# Fitting a nanobody to an alanine- and lysine-rich helix

A surface of alanines bordered by lysines and arginine poses a double problem. Alanine offers only a methyl group for a binder to cover, while the basic side chains are long, mobile and costly to strip of water. A helix of this kind forms the main site on our target, a DUF4219 domain-containing protein from Agaricales. Every structure and binding effect described here comes from computation, not measurement.

The target sequence is: MSDTTSTNVYRIDPLLGAENYAVWKIKMTDILTDQSLLEYADGSSKPPEKDDAALAAWKTKDRKALSTIRLRVGDGPLVYIAGATTSKQAWDALSVDVRSA

The starting nanobody is: EVQLVESGGGLVQPGGSLRLSCAASGRTSNVDLIGWFRQAPGQEREFVALINWPGGITDYSDSAKGRFTISRDNAKNTVYLQMNSLKPEDTGVYFCAASDQDSIEFSYWGQGTQVTVSS

Here is the predicted structure of the unmutated complex.
């Protein structure tokens, strides 16, 4: 049952620009929350400092959060986050560069 | 609830190769990460490599980069560690471990498989 739920529930209209940012943000936040990834995008989870395994795990979750965001951003806004290396960098950049455009 | 079984360890000469397998069973739907760890006698367990479940994102320790490859066979519910260019310092017991979707801590552990690299 889990495969059907995760695939179909997560399909949303991609971010195109300021015109759909607010709705896109609500849906994207719901997706990230459901996957336990929002804390990486909003910055409330910090990389652990002293445990190599935990740091590697944290980085892997953050990369998944970043990928999840990028796959739901249209080609135009995607250019603004193509260089982002963390999910927080991408999340914040869309808030600044797309919401107001 | 999640069982992990390692296999593929053995005795190998320096420069040789081994492929370890980690078969996952039980309630694997919540497993998010699977990793390999190793422990030499008298030393702390150290991280080697990890892969996310259902897979594609990997990370490696500095000692593993360029020599070891972690991969996954989704159909077999199995994670592999291909170890090339083995050195005596790679000797130890290799453990497979798994974490849940909402944790960066590894909660499920296999029993381990011995790897011995000696001339």
């Amino acid at each position: 049952m889990s495969d059907t739920t995760s695939t179909n529930v997560y399909r949303i209209d991609p971010l195109l620009g300021a015109e759909n940012y607010a709705v896109w943000k609500i849906k994207m936040t719901d997706i990230l929350t459901d996957q336990s990834l929002l804390e990486y995008a909003d910055g409330s989870s910090k990389p652990p400092e002293k445990d190599d395994a935990a740091l590697a795990a944290w980085k892997t979750k953050d990369r998944k959060a970043l990928s999840t965001i990028r796959l739901r951003v249209g080609d135009g806004p995607l250019v603004y986050i193509a260089g982002a290396t963390t999910s927080k960098q991408a999340w914040d950049a869309l808030s600044v560069d797309v919401r107001s455009a | 609830e999640v069982q992990l079984v390692e296999s593929g360890g053995g005795l190998v000469q320096p420069g040789g190769s081994l492929r370890l397998s980690c078969a996952a069973s039980g309630r694997t739907s919540n497993v998010d990460l699977i990793g390999w760890f190793r422990q030499a006698p008298g030393q702390e367990r150290e991280f080697v490599a990890l892969i996310n479940w259902p897979g594609g994102i990997t990370d490696y320790s500095d000692s593993a980069k360029g020599r070891f490859t972690i991969s996954r066979d989704n159909a077999k519910n199995t994670v592999y560690l291909q170890m090339n260019s083995l050195k005596p310092e790679d000797t130890g017991v290799y453990f497979c471990a798994a974490s849940d979707q909402d944790s960066i801590e590894f909660s499920y552990w296999g029993q381990g498989t011995q790897v011995t690299v000696s001339s």

Residues are numbered sequentially along each chain, not by an antibody scheme. Every substitution is in the binder, and each candidate is built on and compared with the running best, initially the starting nanobody.

## The three binding loops

By the model's reckoning, the p.Asp32Glu/p.Leu50Phe/p.Ile104Val candidate is a far weaker binder than the running best. In the starting design, CDR1's Asp32 forms a salt bridge with target Lys61, CDR2's Leu50 covers target Ala56, Ala57 and Thr60, and CDR3's Ile104 nestles among target Pro48, Ala54, Ala57, Trp58 and Lys61. The candidate has no reliable pose, so its contacts are unknown. A longer acid or a bulky ring might disturb the fit.

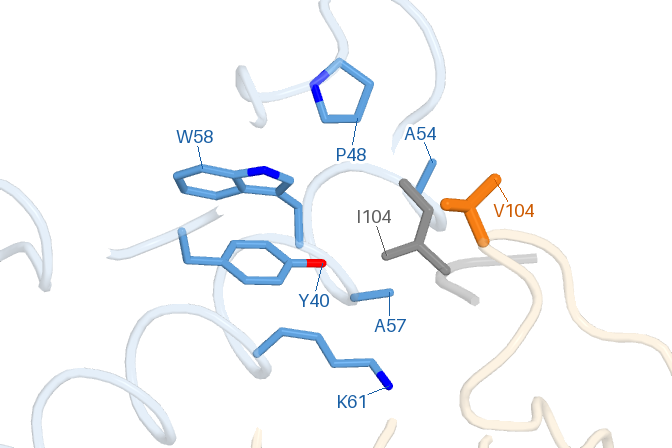
Binder p.Ile104Val is overlaid on the earlier pose near target Ala57 and Trp58, with the old side chain gray, the new one orange and target residues blue. Each close-up shows one of several predicted models, with close polar atoms joined by dashes; the text follows the consensus of the predictions, so the two can differ.

In the presence of p.Leu33Ala/p.Asp102Gly/p.Ile104Phe, predicted binding is greatly diminished. Binder Leu33, in CDR1, rests against target Ala57, Thr60 and Lys61, while CDR3's Asp102 only grazes Ser36 and Lys61. The model cannot place the candidate with confidence. Shrinking one hydrophobic contact while enlarging another could leave both a gap and a clash.

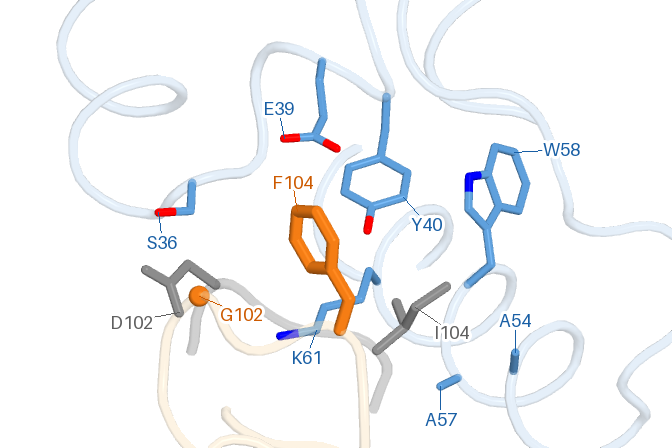
Binder p.Ile104Phe/p.Asp102Gly is overlaid on the earlier pose near target Ser36, Trp58 and Lys61.

After p.Asn52Ala/p.Asp100Gly/p.Phe106Ile, the binder is expected to hold the target more loosely. In CDR2, Asn52 lightly touches target Thr60 and Lys64. In CDR3, Asp100 hydrogen-bonds to Lys61 through its backbone and Phe106 skims Ala53 and Ala57. No dependable pose emerges. Glycine might loosen the loop, but the effects cannot be separated.

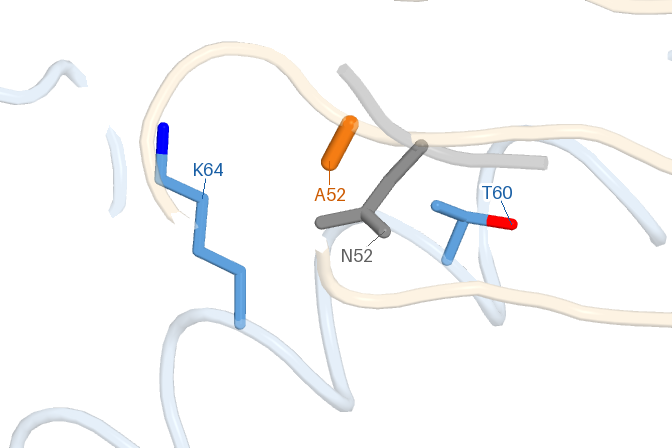
Binder p.Asn52Ala is shown with target Thr60 and Lys64.

For p.Asp32Leu/p.Leu33Ile/p.Leu50Lys/p.Ile104Leu, predicted binding worsens sharply, leaving the pose uncertain. The candidate removes the acid paired with target Lys61, puts a positive charge where leucine covers alanines, and changes the branching of two hydrophobic side chains. Any of these could contribute.

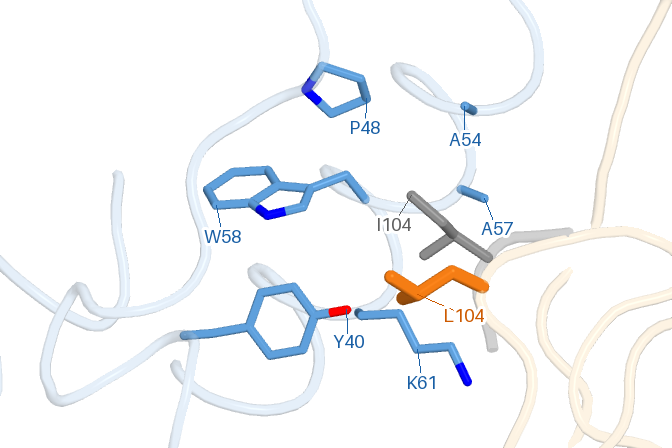
Binder p.Ile104Leu is overlaid on the earlier pose near target Pro48, Ala57 and Trp58.

The model rates p.Asp32Gly/p.Leu33Ile/p.Asp100Phe as weaker than the running best and finds no convincing arrangement for it. Two acids that contact target Lys61 disappear, and the leucine beside that lysine changes shape. Lost electrostatic attraction is plausible, though not isolated.

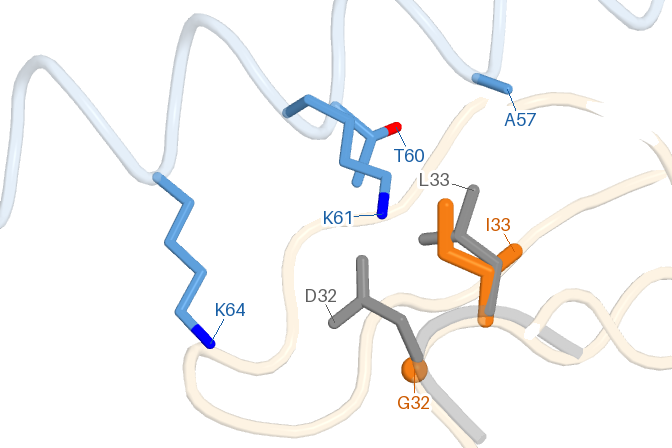
Binder p.Leu33Ile/p.Asp32Gly is overlaid on the earlier pose near target Ala57, Thr60 and Lys61.

## The aspartates near target Lys61

With p.Asp32Asn alone, binding appears diminished in the prediction, and the pose is unresolved. Asparagine is nearly the size of aspartate but is neutral, so it cannot keep the salt bridge to target Lys61. This suggests that charge matters here. The earlier glutamate candidate keeps the charge, but differs in length and carries other substitutions.

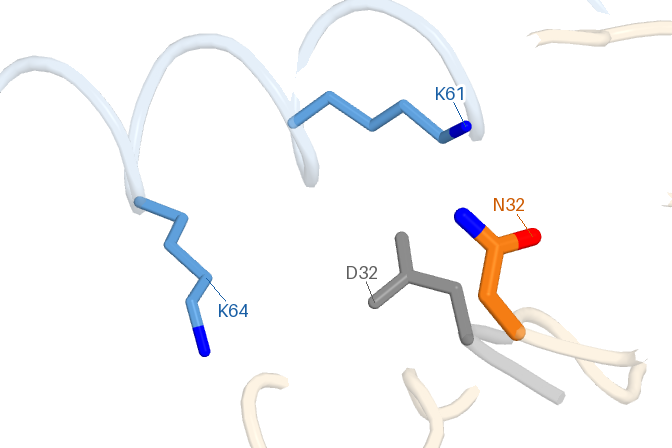
Binder p.Asp32Asn is shown with target Lys61 and Lys64.

After p.Asp102Asn, the modelled grip is looser than that of the running best, again without a trustworthy pose. The aspartate's marginal contacts with target Ser36 and Lys61 do not explain this. Its charge may attract the basic helix from a distance, or help shape CDR3.

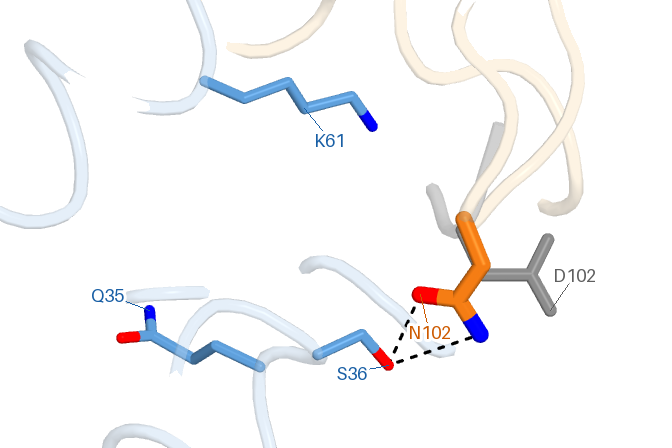
Binder p.Asp102Asn is shown with target Gln35, Ser36 and Lys61.

## The loops along the helix face

For p.Ile57Leu/p.Thr58Ala/p.Asp100Ala/p.Ile104Val, predicted binding improves, and this candidate becomes the running best. In CDR2, Leu57 keeps isoleucine's contacts with target Arg63 and Lys64 but leaves Thr60. Binder Ala58 retains the hydrogen bond to Arg63, which comes from the backbone and needs no threonine hydroxyl. In CDR3, Ala100 loses the backbone bond to Lys61, and Val104 gives up Pro48 while staying against Ala54, Ala57, Trp58 and Lys61.

These contacts do not account for the gain, and no one substitution can take the credit. Valine is evidently tolerated at 104, which points tentatively to Glu32 or Phe50 as the first candidate's difficulty.

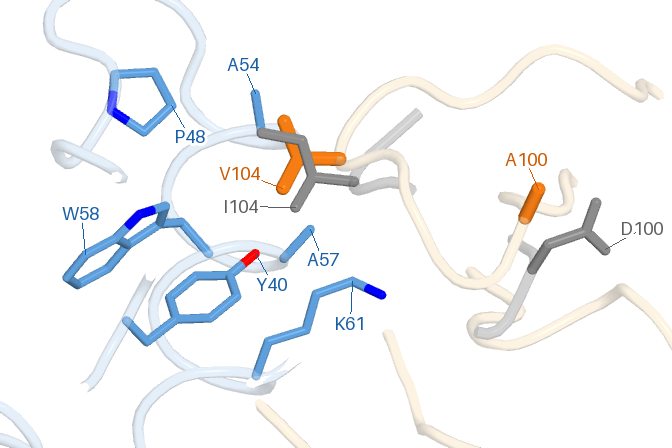
Binder p.Ile104Val/p.Asp100Ala is shown with target Pro48, Ala54, Ala57, Trp58 and Lys61.

By the model's reckoning, p.Ser103Gln gives a weaker binder than the running best. The CDR3 serine only brushes target Lys61, whereas the glutamine variant makes a backbone hydrogen bond to it. An added bond need not be a net gain, and the larger side chain may carry a cost that the contacts do not reveal.

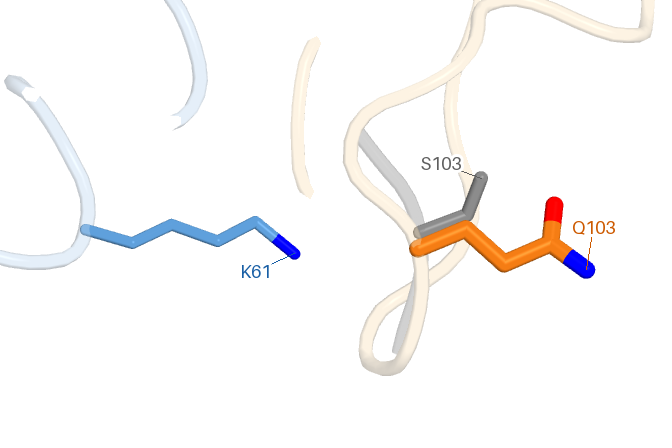
Binder p.Ser103Gln is shown with target Lys61.

In the presence of p.Leu33Ala, computed binding falls steeply and no credible pose remains. In the running best, this leucine lies against target Ala57 and Lys61. Alanine probably cannot reach far enough to cover them, a loss that may also explain the earlier candidate containing it.

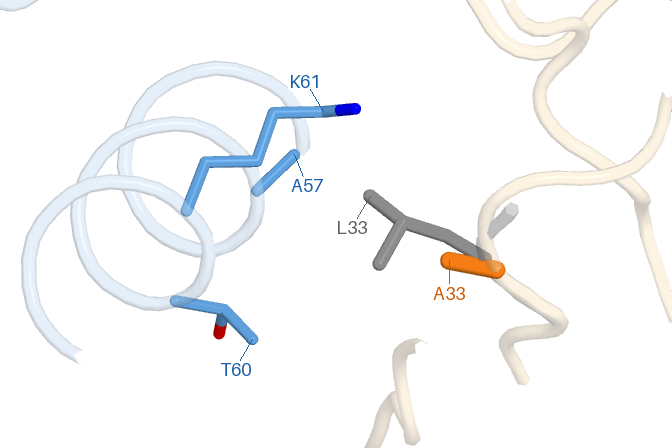
Binder p.Leu33Ala is overlaid on the earlier pose near target Ala57, Thr60 and Lys61.

After p.Gln101Pro, the binder is predicted to hold on more tightly, and the proline is carried forward. The CDR3 glutamine hydrogen-bonds to target Ser36 and, through its backbone, to Lys61. Proline drops the Ser36 bond but keeps the other, for which its carbonyl can serve as acceptor. Its ring restricts backbone rotation and may preorganize the loop for binding.

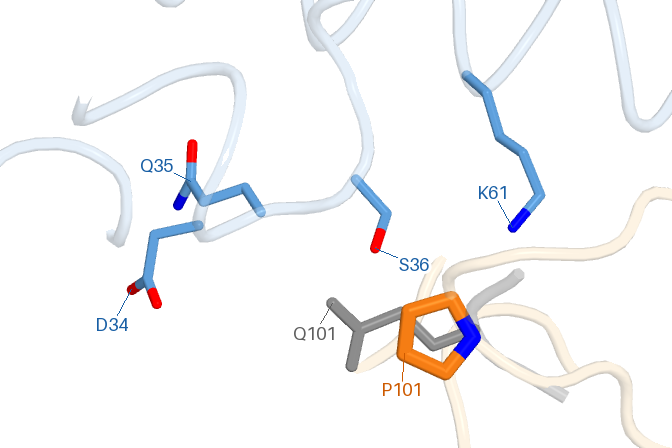
Binder p.Gln101Pro is shown with target Asp34, Gln35, Ser36 and Lys61.

## The turns of CDR2 and CDR3

With p.Pro54Gly, modelled binding improves, giving a new running best. The CDR2 proline makes only a glancing contact with target Ser6, and glycine has no persistent partner. Nearby, however, binder Leu57 gains contact with target Thr60. Extra flexibility may let this turn settle against the helix.

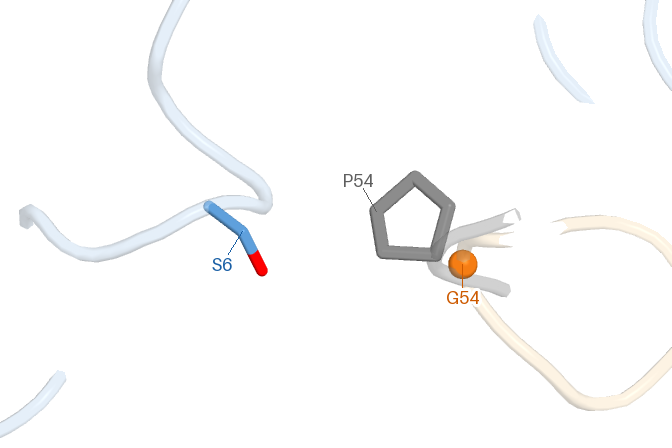
Binder p.Pro54Gly is shown with target Ser6.

The model judges p.Pro101Thr a weaker binder than the running best. Threonine preserves the backbone bond to target Lys61, so the contacts offer no explanation. Both glutamine and threonine make this bond yet trail proline, which supports the idea that backbone restraint helps here.

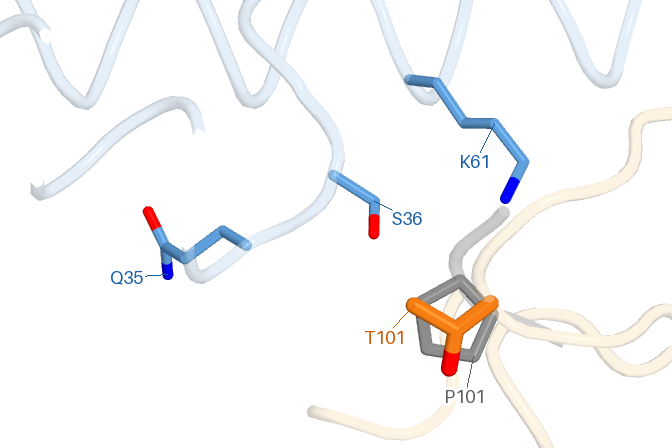
Binder p.Pro101Thr is shown with target Gln35, Ser36 and Lys61.

In the presence of p.Asn52Asp/p.Gly56Asp/p.Ser99Val, predicted binding is enhanced, and all three enter the running best. Binder Asn52 just reaches target Thr60, whereas Asp52 lies against Lys64. Binder position 56 has no lasting target contact before or after, CDR3 position 99 still only grazes Lys61, and Leu57 loses Thr60 again. Added negative charge may suit the basic helix, although the individual contributions are unknown.

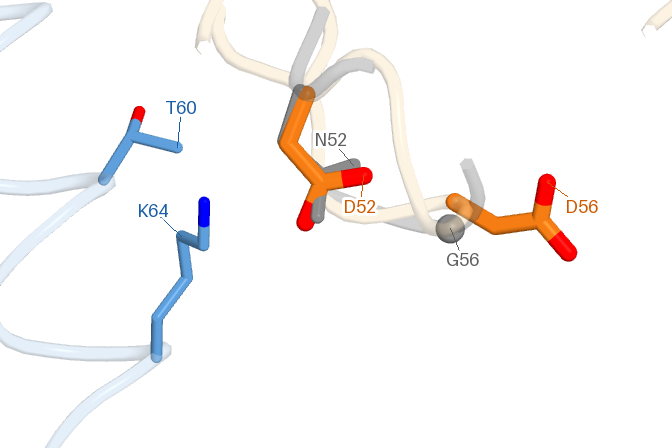
Binder p.Asn52Asp/p.Gly56Asp is shown with target Thr60 and Lys64.

## Around target Ala57 and Lys61

After p.Leu50Tyr, the expected hold on the target is much looser, with no well-defined pose. Leucine fits against target Ala56, Ala57 and Thr60, where a rigid aromatic ring may lack room. The earlier candidates with phenylalanine or lysine here are consistent with a need for a compact, nonpolar side chain.

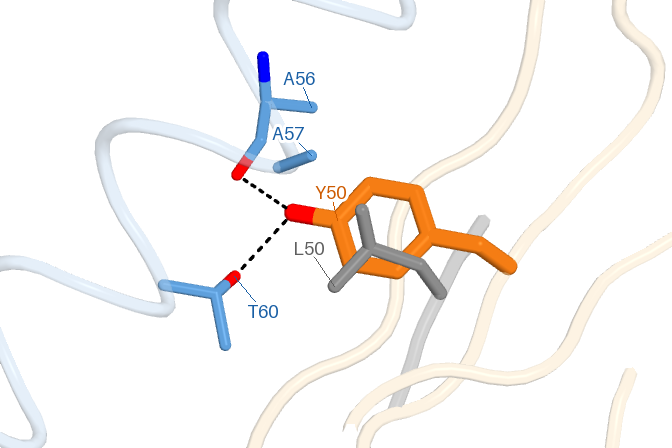
Binder p.Leu50Tyr is shown with target Ala56, Ala57 and Thr60.

For p.Asp32Asn/p.Pro101Gln/p.Asp102Gly, computed binding worsens greatly and the model cannot settle on a placement. Binder Asp32 by now forms salt bridges with both target Lys61 and Lys64, which asparagine cannot do. The candidate also removes the proline that bonds to Lys61 and the acid at 102. Each position has already proved sensitive in single substitutions, so the costs may accumulate.

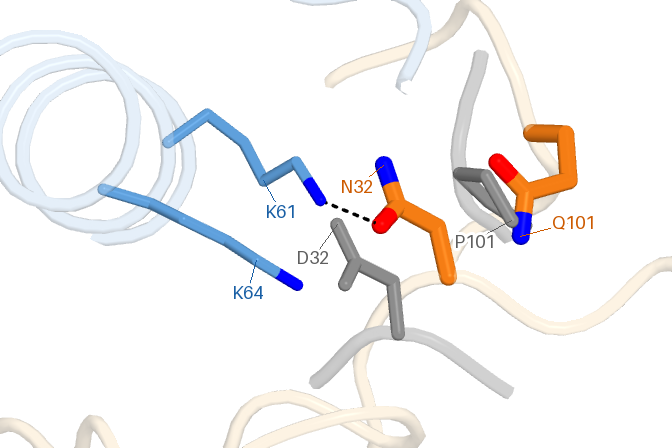
Binder p.Asp32Asn/p.Pro101Gln is shown with target Lys61 and Lys64.

By the model's reckoning, p.Leu33Phe is far weaker than the running best, and its pose is unreliable. Leucine sits among target Ala57, Thr60 and Lys61. Since both smaller alanine and larger phenylalanine are disfavored, this position seems to demand a particular size and shape as well as hydrophobicity.

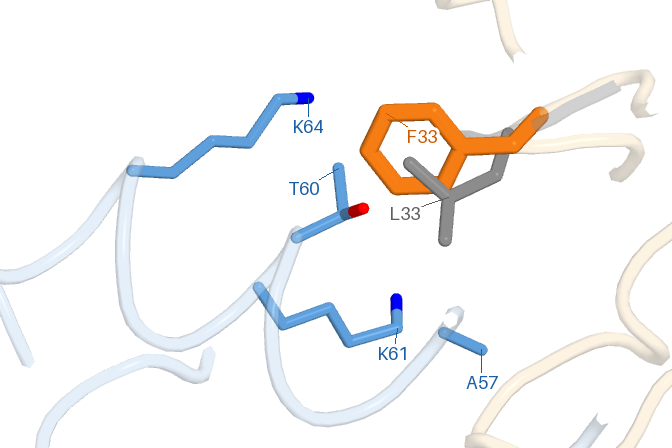
Binder p.Leu33Phe is shown with target Ala57, Thr60, Lys61 and Lys64.

## The interface as a whole

The best design overall carries p.Asn52Asp/p.Pro54Gly/p.Gly56Asp/p.Ile57Leu/p.Thr58Ala/p.Ser99Val/p.Asp100Ala/p.Gln101Pro/p.Ile104Val. It is predicted to bind far better than the starting nanobody, with a confidently modelled interface.

Its sequence is: EVQLVESGGGLVQPGGSLRLSCAASGRTSNVDLIGWFRQAPGQEREFVALIDWGGDLADYSDSAKGRFTISRDNAKNTVYLQMNSLKPEDTGVYFCAAVAPDSVEFSYWGQGTQVTVSS

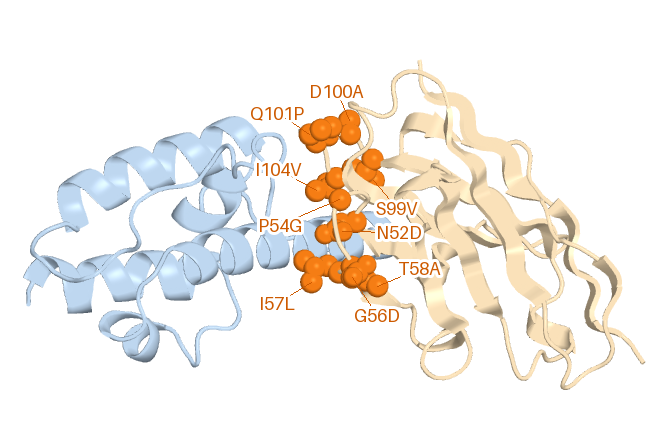
The final complex shows the target in pale blue and the binder in pale orange, with side chains that differ from the start as orange spheres.

The predictions favor a closely fitted hydrophobic center: binder Leu33, Leu50 and a modest aliphatic residue such as Val104, gathered around target Ala57. Binder Phe37, Phe47 and Phe106 extend this cover over target Ala53, although the first two are never varied.

Around that center, the predictions favor acids facing the basic residues. Binder Asp32 pairs with target Lys61 and Lys64, Asp102 is preferred to its neutral amide, and Asp52 and Asp56 are supported only as part of a group. Binder Leu57 rests against target Arg63 and Lys64. Backbone hydrogen bonds link binder Ala58 to Arg63, and Ala100, Pro101 and Ser103 to Lys61, with rigid proline preferred at 101 and flexible glycine at 54. Binder Glu105 remains near target Asp51, a possible repulsion left untested.

The changes to avoid, by these predictions, are aromatic rings at binder positions 33 and 50, alanine at 33, glutamine at 103, loss of Pro101, and neutralizing Asp32 or Asp102.